The target is an SH3 domain-containing protein from Streptomyces: MFSDGLRLRGGPGAHEPVWGQLYESDTLTVTECQGNWAHVRLEGRSAGGLRDGTVGWSASRYVLPAPVPEISRALPPGC

The starting binder is an antibody Fv: VH: QVQLQQPGTDLVKPGASVKLSCKASGYTFTSYWVHWVKQRPGQGLEWIGNINPEIGRINQNEKFKNKATLTVDKSSSTAYMHLSSLTSEDSAVYYCAILRYSEEYWGQGTTLTVSS VL: DIVMTQSQKFMSTSVGDRVSVTCKASQNIGSNVAWYQQKPGQSPKALIYSASSRASGVPDRFTGSGSGTDFTLTISDVQSEDLTEYFCEQAPMLPFTFGGGTKLEIK

The predicted pose of the binder on its target:
Amino acid sequence: MFSDGLRLRGGPGAHEPVWGQLYESDTLTVTECQGNWAHVRLEGRSAGGLRDGTVGWSASRYVLPAPVPEISRALPPGC
Amino acid sequence: QVQLQQPGTDLVKPGASVKLSCKASGYTFTSYWVHWVKQRPGQGLEWIGNINPEIGRINQNEKFKNKATLTVDKSSSTAYMHLSSLTSEDSAVYYCAILRYSEEYWGQGTTLTVSS
Amino acid sequence: DIVMTQSQKFMSTSVGDRVSVTCKASQNIGSNVAWYQQKPGQSPKALIYSASSRASGVPDRFTGSGSGTDFTLTISDVQSEDLTEYFCEQAPMLPFTFGGGTKLEIK
């Protein structure tokens, strides 16, 4: 998904405050999108030390899978 | 069942150091960050930091960077917090905790008294 | 650091009443709020996570609400064991921070 820390932000925008970092080993649930931004929830142990269940915004291209038409049927709102 | 065991009390003199322990059982010790929290009467709860027991990575509140040092011993499933240069302001209850989705587990806390 | 403010340090209530404890964050934190109960001599007990989700084993009379900066813990049908102290916490914005606490007392 990403090799560097991906910023977790307080809102859907590059100028929104950074709350922490997400890493490739993190498991995330995408709950909605707004433009190029995805709202995500951390599942399980965070590699960066964020609390399990933390939510925030990240650039959607780093957290959404590539489209796979035959299995991609229920995207979150705005995605 | 998840348990975090902490000694109930510790009495130390000003200027000394102390190493507080948090013995984990009932889960895989390396699976979750161990958090440390300070509680003084009238000061509420303060997050000190956390440590990833698998790799030793630490996040720490800047307020405590010269006071507290976090370590783990994987072989004994024990997290430690070393407090240095103790003053009366370090007298508090210190908790260790793990955070899990929908569940949290806290130690019973160690009451540290810094007194001459 | 994000400051979590519980503006009332004490609140009076009666068994059977409905009471609401409030918490305000110094900036938008989305739904990243937890609520804790702490009885004298005990460690904190998680009641609510993610602003509105009840932790395991927490009675239905505890509900959480709010998002952004303003958050509320509501206790319906207050029981005598609920007359203790409640804290909000923001996490995981490092450093994690707690509200100053609200103690519920007998009216």
């Amino acid at each position: 998904m990403f090799s560097d820390g991906l910023r977790l932000r307080g809102g859907p925008g590059a100028h929104e405050p950074v709350w922490g970092q997400l890493y490739e080993s993190d498991t995330l649930t995408v709950t909605e999108c707004q433009g190029n931004w995805a709202h995500v929830r951390l599942e399980g142990r965070s590699a960066g030390g964020l609390r399990d269940g933390t939510v925030g915004w990240s650039a959607s291209r780093y957290v959404l899978p590539a489209p796979v038409p035959e299995i991609s049927r229920a995207l979150p709102p705005g995605c | 069942q998840v348990q975090l065991q902490q000694p109930g009390t510790d009495l130390v003199k000003p200027g000394a150091s102390v190493k507080l322990s948090c013995k984990a059982s009932g889960y895989t010790f390396t699976s979750y960050w161990v958090h440390w929290v300070k509680q003084r009467p009238g000061q509420g709860l303060e997050w000190i930091g956390n440590i990833n027991p698998e790799i030793g990575r630490i996040n720490q509140n800047e307020k405590f960077k010269n006071k507290a040092t976090l370590t783990v011993d994987k072989s004994s499933s024990t997290a430690y917090m070393h407090l240095s240069s103790l003053t009366s302001e370090d007298s508090a209850v210190y908790y260790c905790a793990i955070l899990r989705y929908s569940e949290e587990y806290w130690g019973q806390g160690t009451t540290l008294t810094v007194s001459s | 650091d994000i400051v979590m403010t519980q503006s009332q340090k004490f609140m009076s209530t009666s068994v059977g009443d409905r009471v609401s404890v409030t918490c305000k964050a110094s900036q938008n934190i989305g739904s990243n709020v937890a609520w804790y109960q702490q009885k004298p001599g005990q460690s904190p007990k998680a009641l609510i996570y993610s602003a509105s989700s009840r932790a395991s084993g927490v009675p239905d009379r505890f509900t959480g609400s709010g998002s952004g900066t303003d958050f509320t813990l509501t206790i319906s049908d207050v029981q005598s064991e609920d007359l203790t102290e409640y804290f909000c916490e923001q996490a995981p914005m490092l450093p994690f921070t707690f509200g100053g606490g609200t103690k519920l007392e007998i009216k």

The site centers on the target's stretch from Arg45 to Val55, mostly loop, with Trp19 on a nearby strand. Target Arg45 forms a salt bridge with VH Glu54, while VH Trp33, Asn50 and Asn59 hydrogen-bond to the backbone at Ser46, Gly49 and Gly48. Target Arg51 lies between the antibody chains, paired with VH Glu104 and VL Glu89. Residues are numbered sequentially along each chain, and those without a VH or VL label are the target's. All structures and binding effects here are computed, not measured.

The first step combines VH Y101Q with VL N32L, and predicted binding is sharply reduced. VH Tyr101 in CDR-H3 packs against Asp52 and Gly53, and VL Asn32 in CDR-L1 hydrogen-bonds to the Val55 backbone. The variant has no reliable pose. Leucine cannot make that side-chain bond and glutamine lacks the ring, so either could be responsible.

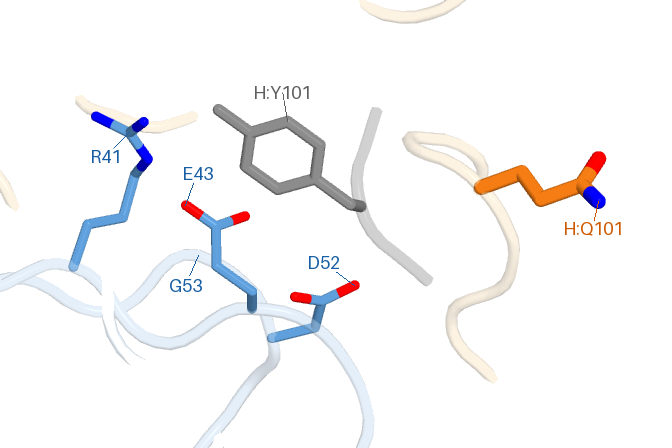
VH Y101Q laid onto the earlier pose near Asp52 and Gly53, with the old side chain gray, the new one orange and target residues blue. These views use one predicted model apiece and draw its polar contacts as dashes; the discussion ignores those that don't recur across predictions.

VH R100Y with VL F96D comes out behind in the prediction. Originally VH Arg100 only brushes Asp52, and VL Phe96 in CDR-L3 grazes Gly49 and Arg51. The model cannot place the variant with confidence. Aspartate might seem a good neighbor for Arg51, but two glutamates already serve that charge, and losing the ring may cost more.

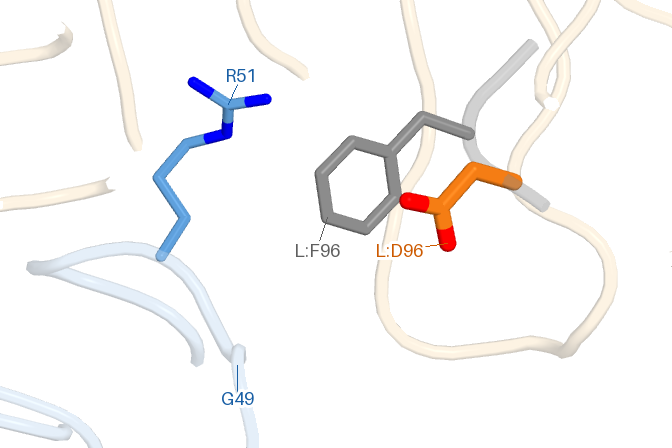
VL F96D beside Gly49 and Arg51.

Pairing VH Y32F with VL Y49R is predicted to be very damaging. VH Tyr32 in CDR-H1 has only slight contact with Arg45, and the framework residue VL Tyr49 has no consistent contact with the target. The pose becomes uncertain, which these marginal contacts do not explain.

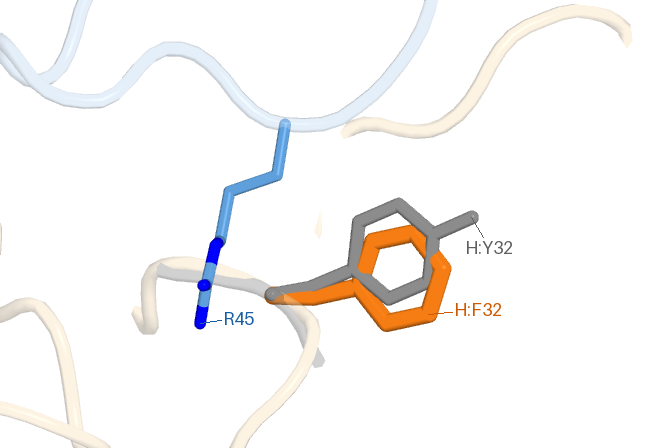
VH Y32F laid onto the earlier pose near Arg45.

With VH L99R and VL N28G, the antibody is much less likely to bind, by the model. VH Leu99 in CDR-H3 rests against Arg51, and VL Asn28 in CDR-L1 hydrogen-bonds to the Gly10 backbone. No dependable complex emerges. Glycine removes the bonding side chain and may loosen its loop, but the two mutations cannot be separated here.

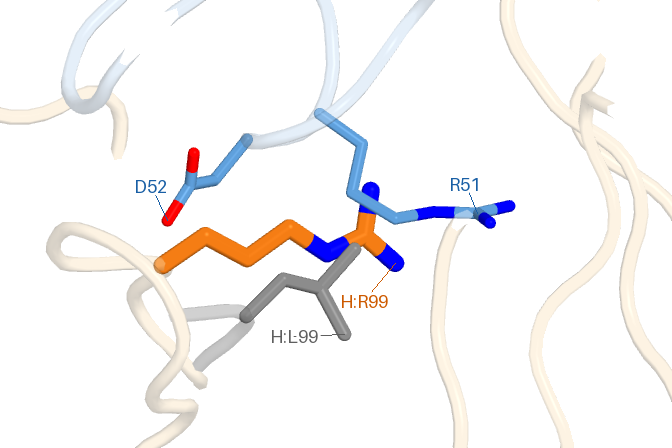
VH L99R with Arg51 and Asp52.

VL S50G with VL L94D falls far behind in the prediction. VL Ser50 in CDR-L2 just reaches Gly53, and VL Leu94 in CDR-L3 just reaches Trp19. The variant lacks a settled pose. So little contact is at stake that the cause is unclear, though aspartate may be costly to bury at the interface.

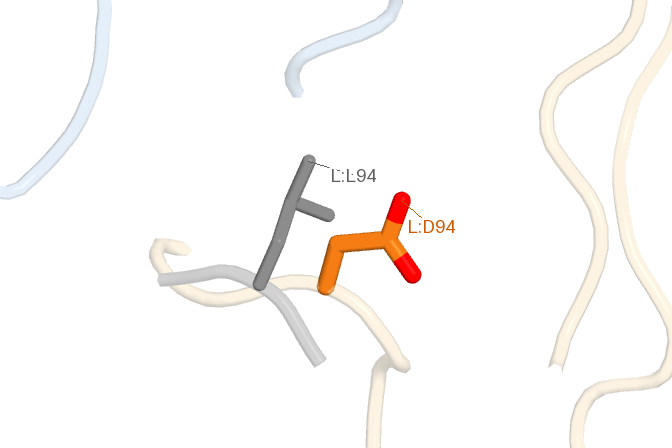
VL L94D, with no target residue close enough to be drawn.

The single mutation VH N59L greatly reduces predicted binding. The CDR-H2 asparagine hydrogen-bonds to the Gly48 backbone, and with leucine the model loses confidence in the complex. The two side chains are similar in size, so the missing amide is the likely cause: a glycine-rich loop exposes backbone groups that need polar partners.

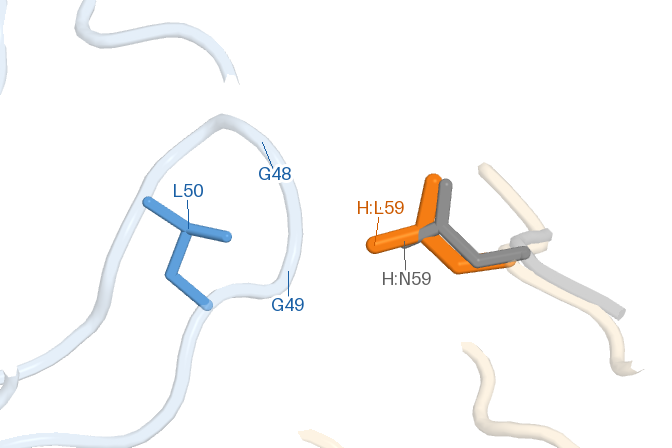
VH N59L laid onto the earlier pose beside Gly48, Gly49 and Leu50.

VH Y101F together with VL E89F is predicted to be highly damaging, and leaves no trustworthy pose. Phenylalanine keeps the ring that VH Tyr101 lays against Asp52 and Gly53. At VL 89 in CDR-L3, however, it replaces a salt bridge to Arg51 with nonpolar bulk. That makes VL E89F the likelier culprit, although it is not tested alone.

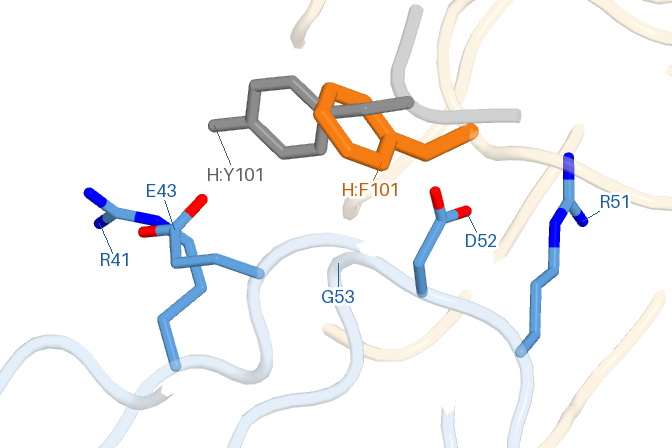
VH Y101F near Arg51, Asp52 and Gly53.

The next step makes VL G30A and VL M93K, and predicted binding is improved. In CDR-L1, VL Ala30 keeps the glycine's light touch on Trp19 and adds one on Val55. In CDR-L3, VL Lys93 packs on Trp19 as methionine did, plausibly using its long aliphatic stem. Meanwhile, the hydrogen bonds from VH Arg57 to Tyr23 and from VL Asn28 to Gly10 disappear, so the contacts do not readily explain the gain. Both mutations are kept, giving the best design so far.

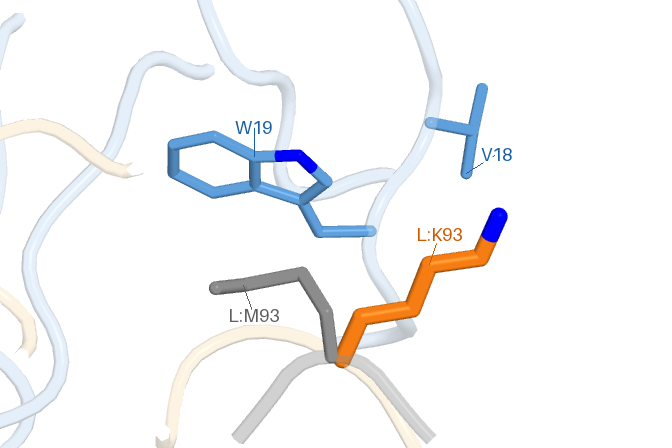
VL M93K beside Val18 and Trp19.

On that background, VL I29L with VL S31R comes out far behind in the prediction. These CDR-L1 positions only skim Trp19 and Val55, respectively, yet the variant cannot be placed reliably. Arginine may be too large here, or leucine may shift the loop.

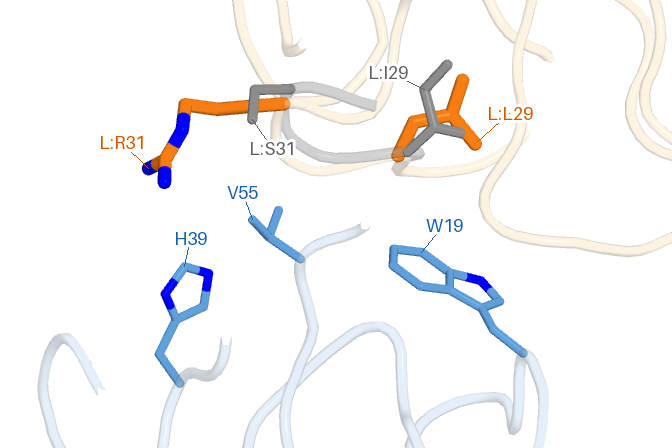
VL S31R and VL I29L near Trp19, His39 and Val55.

VH Y101K with VL F96I leaves predicted binding essentially unchanged. VH Lys101 keeps the tyrosine's backbone hydrogen bond to Asp52 and its packing on Asp52 and Gly53. It adds a salt bridge to Glu43 but comes close to the like charge of Arg41. VL Ile96 gives up the packing that phenylalanine now makes on Leu50 and Arg51. Gains and losses may cancel, and evidently VH 101 need not be aromatic. Neither mutation is kept.

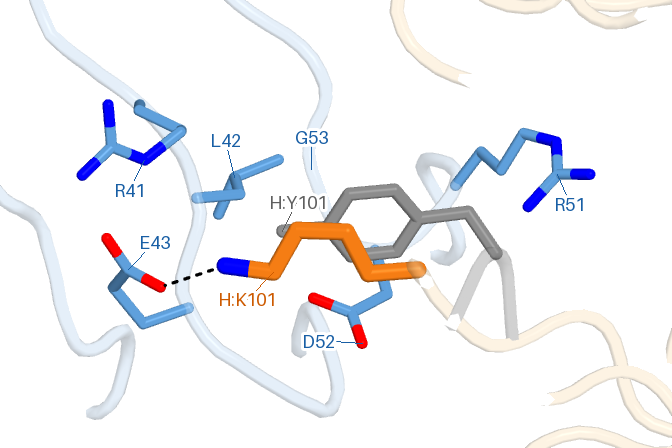
VH Y101K among Arg41, Glu43, Asp52 and Gly53.

VL A91Y, on its own, is predicted to be advantageous. The CDR-L3 alanine packs only on Arg51, whereas tyrosine covers both Arg51 and Thr54. The ring probably fills spare room and gives the arginine a broad face to lie against. Although VL Phe96 loses its packing on Leu50, this becomes the best design so far.

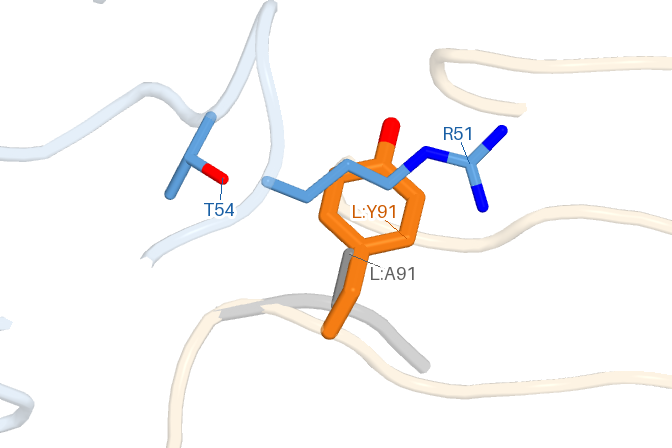
VL A91Y with Arg51 and Thr54.

VL N28D plus VL P92A makes binding much less likely, by the model. VL Asp28 keeps the asparagine's faint contact with Trp19 but loses the one with Gly10. VL Ala92 still packs on Trp19, as proline did. Elsewhere, VL Ala30 settles against Trp19 and VH Tyr101 comes away from Gly53. These shifts seem small for such a loss; proline may brace CDR-L3, or the new negative charge may be unwelcome.

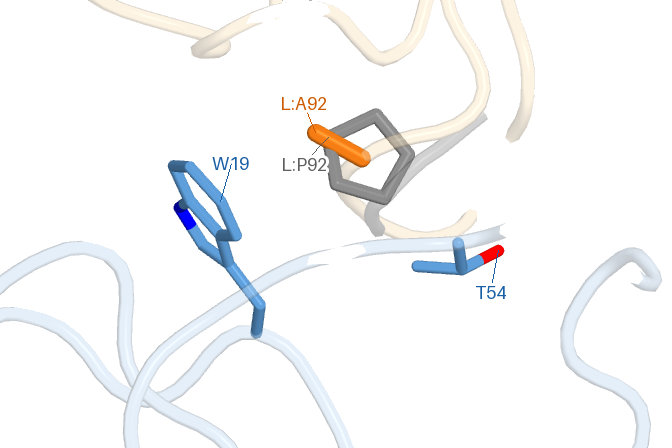
VL P92A beside Trp19 and Thr54.

Predicted binding is reduced by VL L94H with VL F96V. VL His94 makes a hydrogen bond to the Gly49 backbone, where leucine only brushed Gly48 to Leu50. VL Val96, though, no longer reaches Arg51 as phenylalanine did. The new bond may not repay the lost packing, but isoleucine also lost that contact in a tolerated pair, so this is at most a partial explanation.

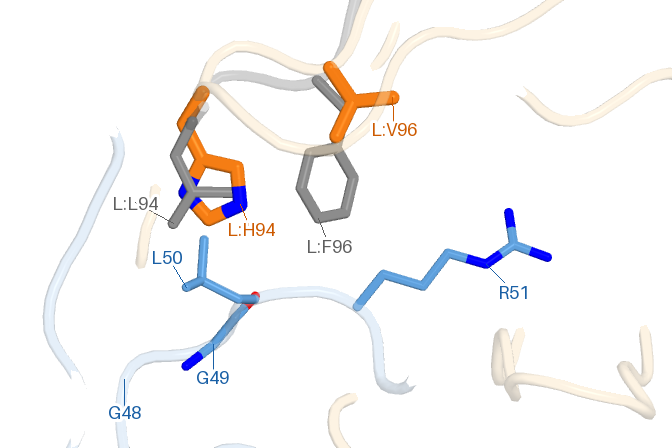
VL L94H and VL F96V along Gly48 to Arg51.

VH L99Y is predicted to be tolerated, with no real gain, and is not kept. Tyrosine packs on Arg51 as leucine does, while VL Phe96 loses its own packing there. The larger ring may simply trade one contact for another.

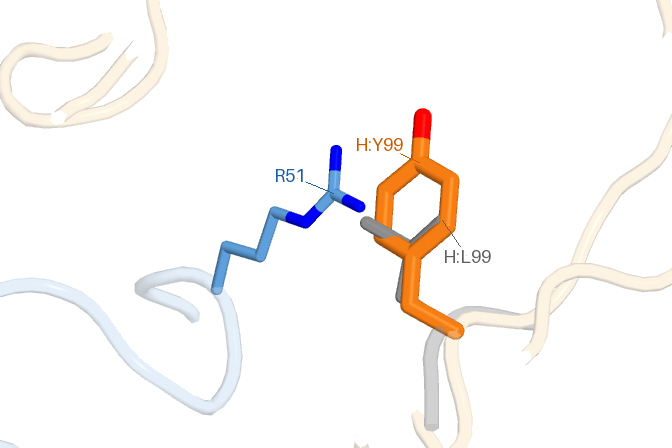
VH L99Y next to Arg51.

VL I29V with VL L94F comes out ahead in the prediction. VL Val29 touches Trp19 as lightly as isoleucine did, but VL Phe94 turns the leucine's glancing contact into packing on Gly49 and Leu50. The hydrogen bond from VL Asn28 to Gly10 also returns. A flat ring suits a glycine, which has no side chain in the way, though either mutation could contribute. Both go into the best design so far.

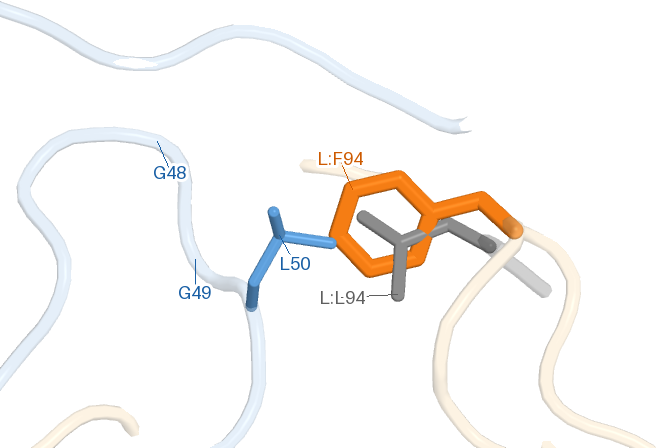
VL L94F beside Gly48, Gly49 and Leu50.

VH L99R, now tried alone, leaves predicted binding about the same and is not kept. Like leucine, the arginine packs on Arg51, despite their like charges; nearby VH Glu104 may soften the repulsion. This casts suspicion on VL N28G for the earlier loss, although the background has changed since then.

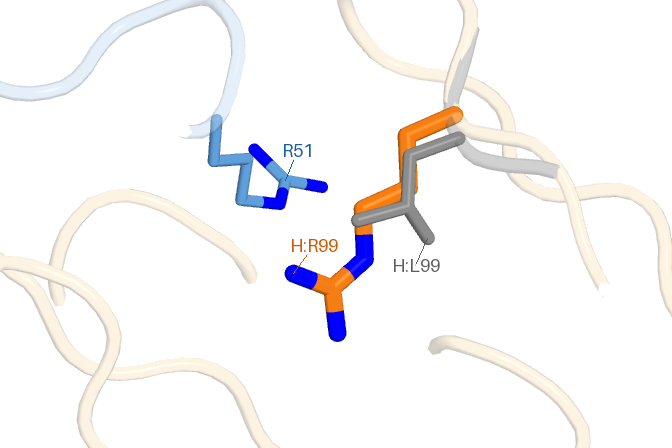
VH L99R next to Arg51.

The best design overall carries VL I29V, G30A, A91Y, M93K and L94F with VH unchanged, and it comes out far ahead of the start in the prediction, with a confidently modelled interface: VH: QVQLQQPGTDLVKPGASVKLSCKASGYTFTSYWVHWVKQRPGQGLEWIGNINPEIGRINQNEKFKNKATLTVDKSSSTAYMHLSSLTSEDSAVYYCAILRYSEEYWGQGTTLTVSS VL: DIVMTQSQKFMSTSVGDRVSVTCKASQNVASNVAWYQQKPGQSPKALIYSASSRASGVPDRFTGSGSGTDFTLTISDVQSEDLTEYFCEQYPKFPFTFGGGTKLEIK

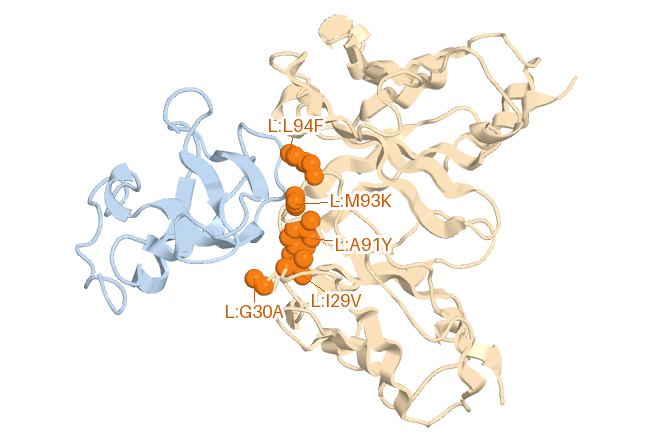
The final complex, with the target pale blue, the binder pale orange and the side chains that differ from the start as orange spheres.

The predictions favor a binder that meets the Arg45 to Gly49 loop with hydrogen bonds and charge. VH Glu54 pairs with Arg45, VH Trp33 lies across the loop, and VH Asn50 and Asn59 bond to its backbone. Arg51 is held by a salt bridge to VH Glu104, a hydrogen bond to VL Tyr36 and packing from VL Tyr91 and VH Leu99. VH 99 also accepts tyrosine or arginine, and VH 101, against Asp52, takes lysine in the one pairing tried.

On the light chain, the model favors aromatic rings at VL 91, over Arg51 and Thr54, and probably at VL 94, over Gly49 and Leu50. VL Pro92 and Lys93 cover Trp19, while VL Asn28 and Asn32 bond to the backbone at Gly10 and Val55. The clearest thing to avoid is replacing the amide at VH 59 with a nonpolar side chain. Paired mutations also suggest caution about removing VL Asn28, Asn32, Glu89 or Pro92, shrinking VL Phe96, or putting aspartate into CDR-L3.